# Mutating a minibinder against a Methylobacterium DUF2147 protein

Our target is a DUF2147 domain-containing protein from Methylobacterium.

Target sequence: MRSVLIALALISAATPAAAELWPTASTGWRFAMTVPSGPGRQRYGYVDAEAHPPGGWIVTVTCGEESTTDGRVLSRYVGKGTSTRGASPGFGGQWDWRGGRLAGSFVITQSMKHPHELRLPGEFTAPECPRRGMGDLSTGD

Starting binder: SEEDEARILLTKFLIRHYKKFKKAGDKKNAEFAKKLALREIKSAIKEGIDIEEFKKMRKEVLSI

Here is the predicted structure of the unmutated complex.
């Protein structure tokens, strides 16, 4: 118990206050998610959302596959798109891979039970991305 | 459990990318990767999930 308190104090000192806030319309955010994709491998999805008022975001979506042992990149795809706040709480968006081909869409769902929770379900439709899992949303620019 | 393992793997992913971004001089992405990793660690320790593994990862992050 004492060791946990000391560790939490160190973590708290290193954690920016903005990490505890839900994104506003004028706040950039990021989302990272991984899902196992085979022995020693995982598929990852990363959304980097830059605020683009009024009420939207320009997103850079990165998906691919990495070794879980040493992080060696097996594939990496980067695209650009947009995101808006969904009709239900959460974020949705779509992006194109380089070359203009529609790559897919994503949804990050806000918890109705714990509306300030930042560990959230995510879904991506593109085969290069993780399909469905839990990820982390972070704010601040 | 599967969920516990997935949390460990996500945290390790974030730590690896923190190192990569920091080495590349990408301060914005490095700060976000570090923040997300520490938040996963804090949450897992608070929930009592694989405490020793997450404490190990915390030491690694803070030593970077």

Every structure and effect here is computed, not measured in an experiment.

## Step 1: F to Y at position 32

We begin with F to Y at position 32 of the binder, which is predicted to impair binding. In the starting design, our baseline, F32 sits on helix 2 and rests against the target's R30 and S138. Tyrosine only adds a hydroxyl, but the variant cannot be placed reliably on the target, so we can't see what that group does.

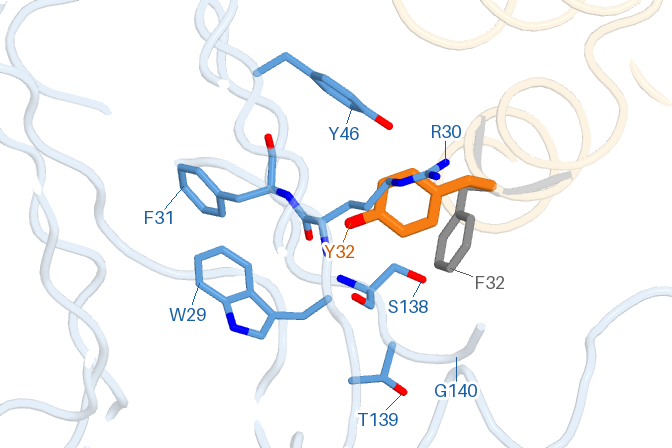
F to Y at position 32, overlaid on the baseline pose, with the old side chain gray, the new one orange, and target residues including R30 and S138 blue. Each close-up shows one of several predicted models, with close polar atoms joined by dashes; a bond that most other predictions lack is treated as absent in the text.

## Step 2: F to D at position 32

Back at the baseline, we try F to D at position 32, and the predicted effect is negative. You might expect aspartate to pair with the target's R30, but no dependable pose emerges. Perhaps a short carboxylate cannot replace the broad surface the ring offers to R30 and S138.

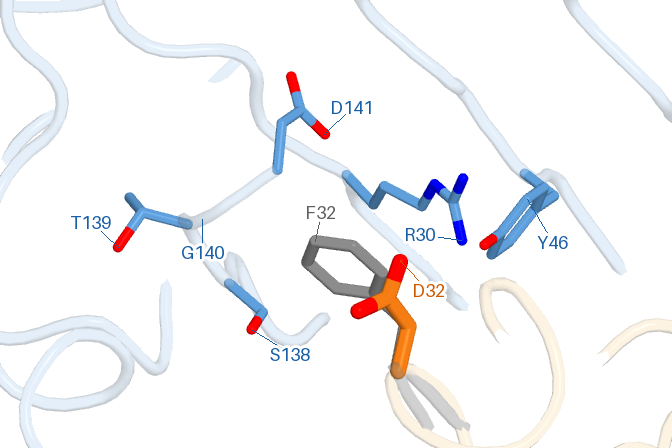
F to D at position 32, overlaid on the baseline pose near target residues R30, Y46 and S138.

## Step 3: R to K at position 16

R to K at position 16, on helix 1, is predicted to destabilize the complex. The binder's R16 forms a salt bridge with the target's E66 and leans on the target loop at G71. Lysine keeps the charge, so arginine's reach or its flat, hydrogen-bonding tip may matter. That is an inference, since the variant's placement is uncertain.

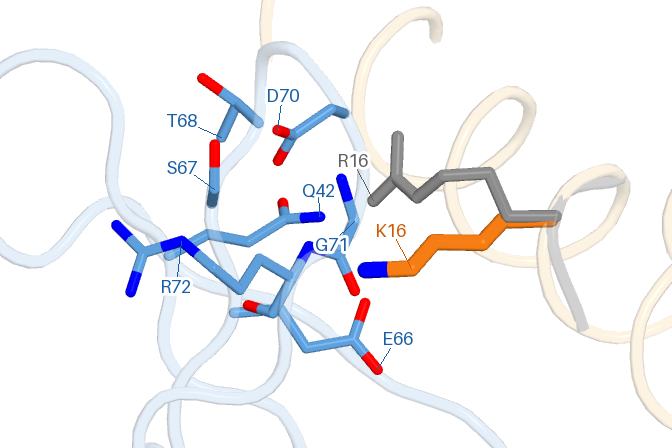
R to K at position 16, overlaid on the baseline pose near target residues E66 and G71.

## Step 4: F to E at position 32

F to E at position 32 is predicted to impair binding. Glutamate reaches farther than aspartate, yet we get no trustworthy picture of it meeting the target's R30. Taken together, the replacements suggest that this spot prefers a plain, nonpolar ring. The starting design is still our baseline.

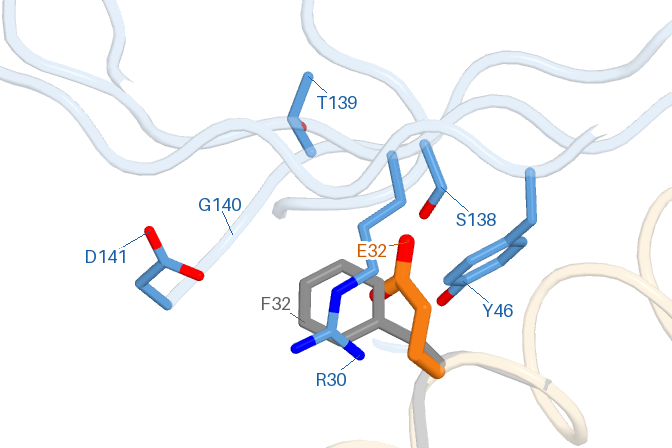
F to E at position 32, overlaid on the baseline pose near target residues R30, S138 and D141.

## Step 5: A to E at position 6, E to S at position 40

Now we combine A to E at position 6 with E to S at position 40, and the pair is predicted to improve binding greatly. On helix 1, A6 has no consistent partner, whereas E6 lies against the target's P36. On helix 2, E40 makes a salt bridge with the target's R119 but also sits near its negatively charged D136. S40 gives up the bridge and hydrogen bonds to D136.

Trading repulsion for a hydrogen bond plausibly helps, though we can't divide the credit between the mutations. Elsewhere, the binder's L10 and L36 gain packing on target residues A32 and L137, respectively, while its F32 and K35 lose contact with S138. Both mutations enter the baseline.

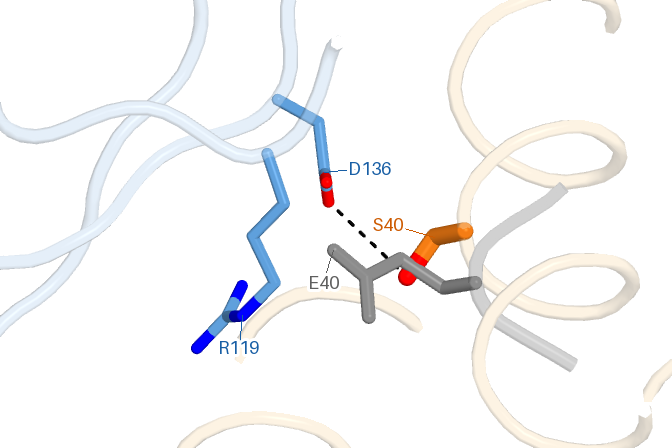
E to S at position 40, with target residues R119 and D136.

## Step 6: F to A at position 13

For F to A at position 13, the predicted effect is strongly negative. F13 extends from helix 1 onto the target's strands at T34, Y44 and E66. The variant has no reliable pose, but a methyl group would presumably leave much of that surface uncovered. We keep F13.

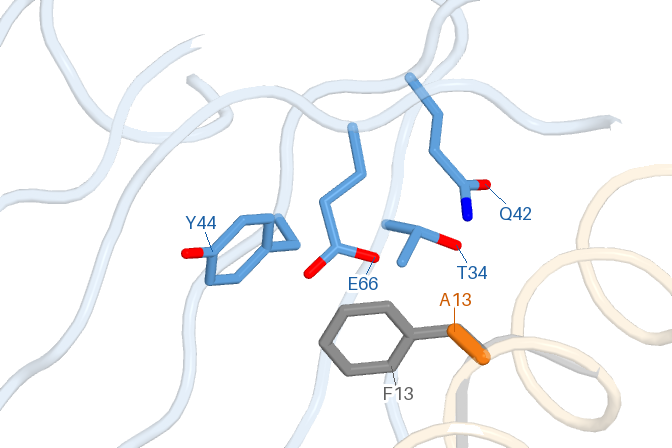
F to A at position 13, overlaid on the baseline pose near target residues T34, Y44 and E66.

## Step 7: F to N at position 32, L to N at position 36

Together, F to N at position 32 and L to N at position 36 are predicted to destabilize the complex substantially. In the baseline, F32 touches the target's R30 and G140, and L36 spreads across its R30, Y46, D136, L137 and S138. N32 retains only R30, and N36 only S138. Small polar amides appear to cover this patch poorly, though either mutation could dominate the loss. Neither is kept.

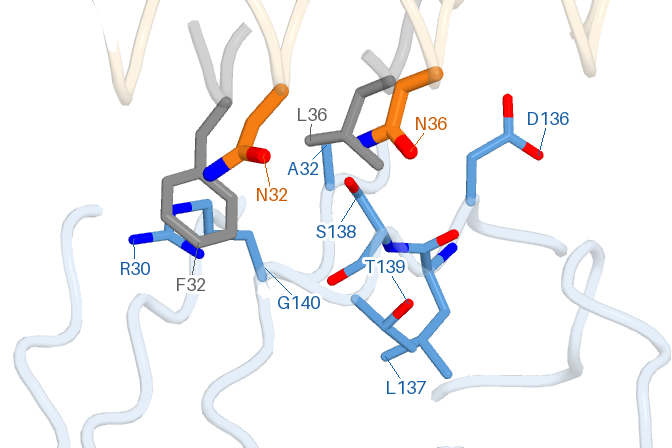
F to N at position 32 and L to N at position 36, with target residues including R30, D136 and S138.

## Step 8: F to R at position 13, R to P at position 39

F to R at position 13, with R to P at position 39, is predicted to impair binding severely. We give up the ring that covers the target's T34 and Y44, and the arginine that rests on its L118. Without a credible pose, we can only reason from chemistry: a charge may suit the ring's site badly, and proline may distort helix 2. The baseline stands.

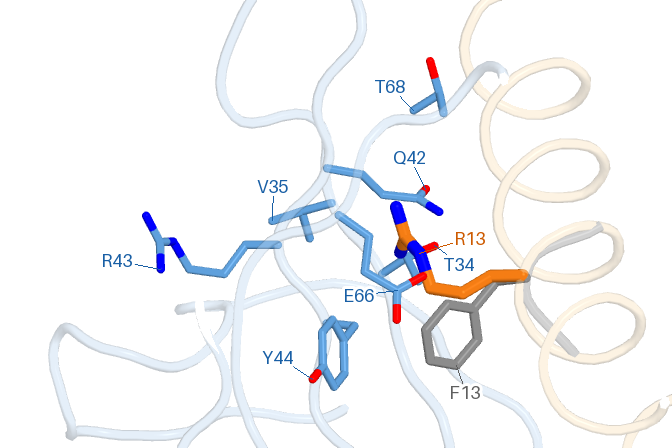
F to R at position 13, overlaid on the baseline pose near target residues T34, Y44 and E66.

## Step 9: R to D at position 7, N to Y at position 29

Next come R to D at position 7 and N to Y at position 29, with a large negative predicted effect. R7, on helix 1, lies against the target's R119 despite their shared charge. N29, on helix 2, hydrogen bonds to the target's R30. Either interaction could be disrupted, but the new arrangement is unresolved, and we drop both mutations.

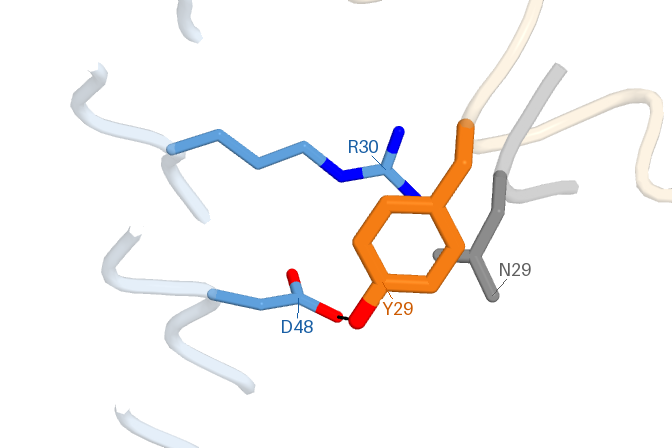
N to Y at position 29, with target residues R30 and D48.

## Step 10: R to D at position 7

What about R to D at position 7 alone? It is predicted to destabilize the complex greatly, so it needs no help from position 29 to do harm. Charge alone would favor an acid beside the target's R119. The variant can't be positioned with confidence, but aspartate may be too short to reproduce arginine's packing. R7 stays.

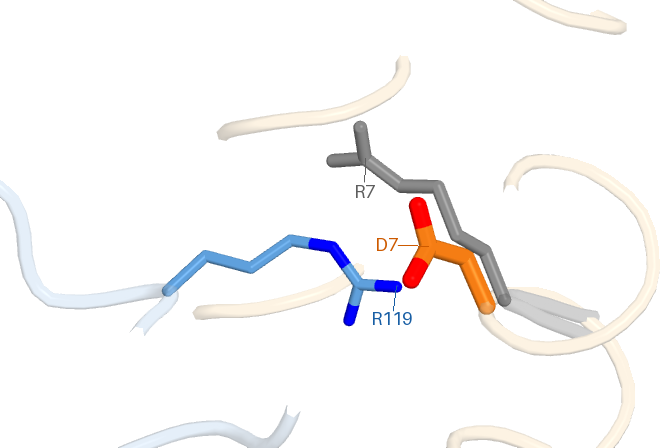
R to D at position 7, overlaid on the baseline pose near target residue R119.

## Step 11: L to H at position 9, F to V at position 13

L to H at position 9 and F to V at position 13 are jointly predicted to impair binding sharply. On helix 1, L9 meets the target loop at T68, while F13 covers the nearby strands. We have no firm placement for either replacement. Histidine is more polar than leucine, and valine is smaller than phenylalanine and less comfortable in a helix, so both could contribute. We return to the baseline.

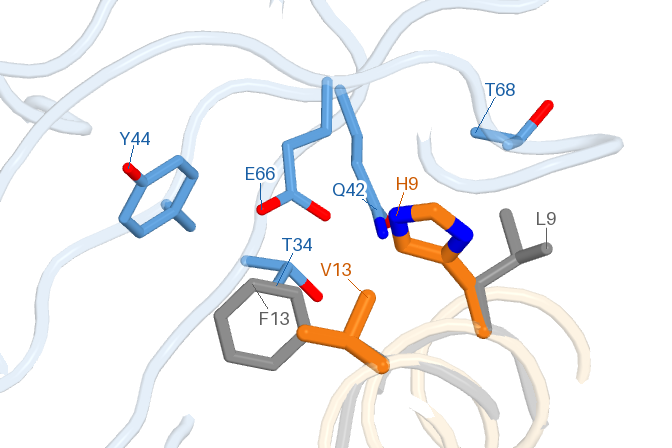
L to H at position 9 and F to V at position 13, overlaid on the baseline pose near target residues T34, Y44 and T68.

## Step 12: E to K at position 31

E to K at position 31 is predicted to stabilize the complex. Neither side chain at this helix 2 position makes a lasting contact with the target, so direct contacts don't explain the result. Nearby, the binder's F32 gains packing on the target's D141, and R39 on the target's S138. The charge reversal may act indirectly, perhaps through longer-range electrostatics. K31 joins the baseline.

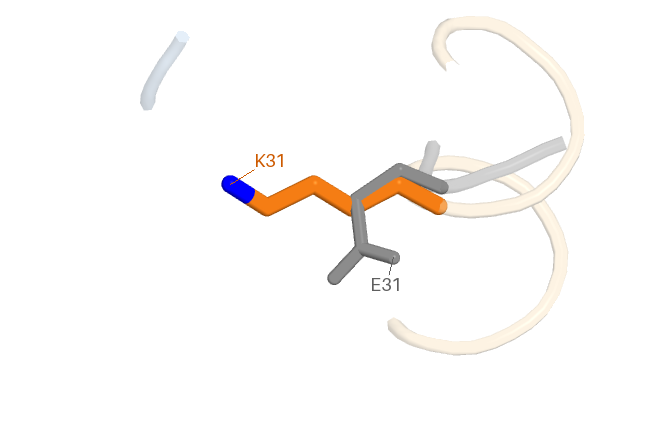
E to K at position 31, with no target residue close enough to draw.

## Step 13: R to L at position 7

With R to L at position 7, the predicted effect is strongly negative. Leucine still touches the target's R119 and removes the like-charge pairing. Over on helix 2, however, L36 loses the target's L137, and S40 loses its hydrogen bond to D136. Arginine may help seat the whole binder in a way its local contact doesn't reveal, and we retain it.

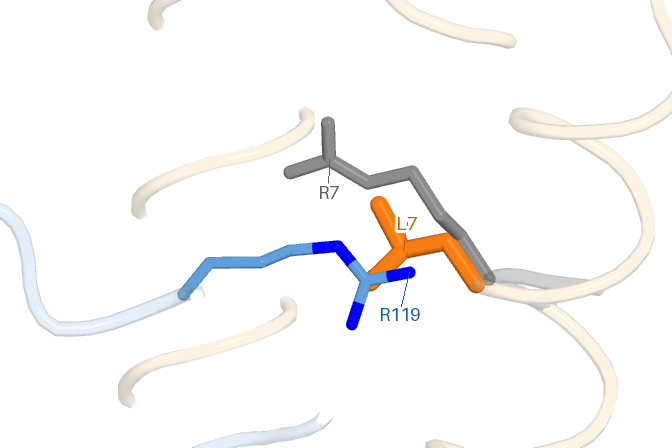
R to L at position 7, with target residue R119.

## Step 14: H to Q at position 17, K to R at position 20

H to Q at position 17 and K to R at position 20, both on helix 1, are predicted to improve binding. In the baseline, H17 hydrogen bonds to the target's E66, and K20 only grazes its G71. Now Q17 just brushes the target's Y46, while R20 forms a salt bridge with E66 and a hydrogen bond to the G71 backbone.

The binder's F13 and L14 also settle onto Y46, and L14 onto the target's A32, although N29 loses its hydrogen bond to the target's R30. The gain may come from the new salt bridge, the wider packing, or both. We carry the two mutations forward together.

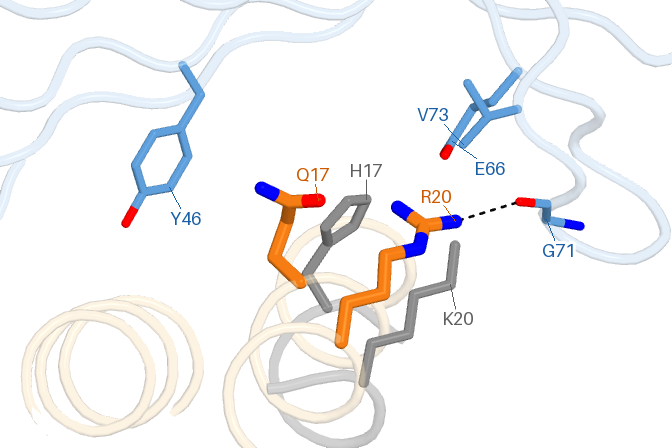
H to Q at position 17 and K to R at position 20, with target residues Y46, E66, G71 and V73.

## Step 15: R to W at position 7, F to Y at position 32

Pairing R to W at position 7 with F to Y at position 32 is predicted to destabilize the complex greatly. Locally, little seems amiss: W7 stays against the target's R119, and Y32 keeps the target's R30 and D141 while adding a hydrogen bond to the D141 backbone. But the binder's F13 and L14 come off the target's Y46, and L36 off R30. Those losses may outweigh the new bond. We can't single out either mutation, and we keep neither.

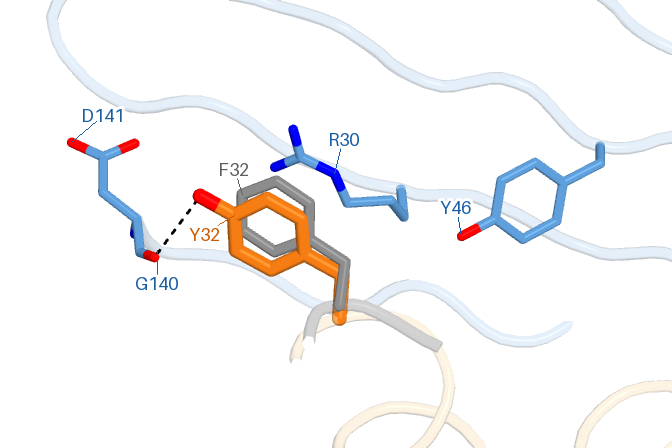
F to Y at position 32, with target residues R30, Y46, G140 and D141.

## Step 16: L to V at position 36

L to V at position 36 is predicted to impair binding severely. From helix 2, L36 now reaches the target's R30, F31, D136, L137 and S138, whereas valine reaches only S138. The binder's F32 picks up the target's G140, but L14 loses Y46. Since valine is also nonpolar, leucine's length and shape probably matter here, which fits the shrunken footprint of asparagine earlier. The baseline is unchanged.

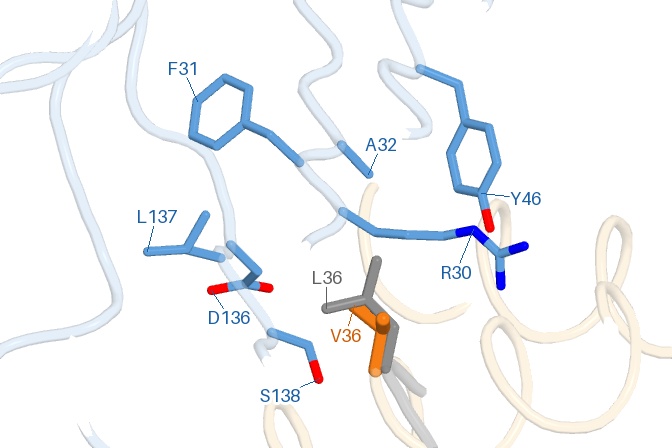
L to V at position 36, with target residues including R30, F31, D136, L137 and S138.

## The resulting design

Our best design comes from step 14 and is predicted to bind far better than the start. It carries A to E at position 6, H to Q at position 17, K to R at position 20, E to K at position 31, and E to S at position 40.

Final binder: SEEDEERILLTKFLIRQYKRFKKAGDKKNAKFAKKLALRSIKSAIKEGIDIEEFKKMRKEVLSI

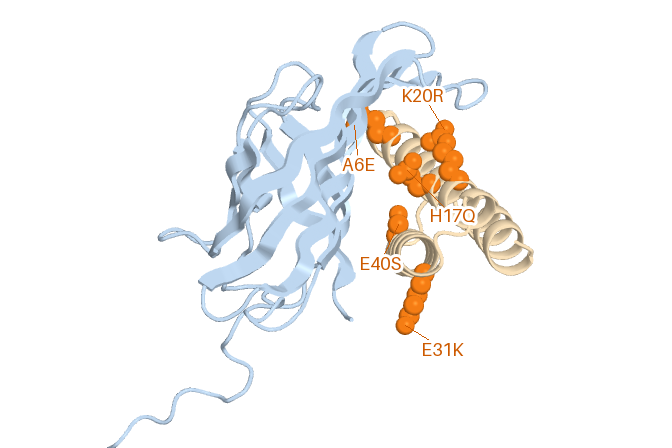
The final complex, with the target pale blue, the binder pale orange, and side chains that differ from the start as orange spheres.

## What this target wants from a binder

The predictions favor large nonpolar side chains across the target's strands. On helix 1, that means L10, F13 and L14 over the target's A32, T34, Y44 and Y46. On helix 2, it means phenylalanine at position 32 against the target's R30, and leucine at position 36 reaching its D136 to S138 stretch.

Around that core, they favor arginines at binder positions 16 and 20, facing the target's E66 and G71, and arginine at position 7, despite the target's R119. A small, neutral hydrogen-bonding residue at position 40 appears to suit the target's D136. Remember that S40 is tested only with E6, and R20 only with Q17, while K31 helps on its own without a steady contact.

The predictions argue against shrinking the core side chains or making them polar, replacing R7 or F32 with an acid simply because a target arginine is near, and assuming that a conservative mutation is harmless.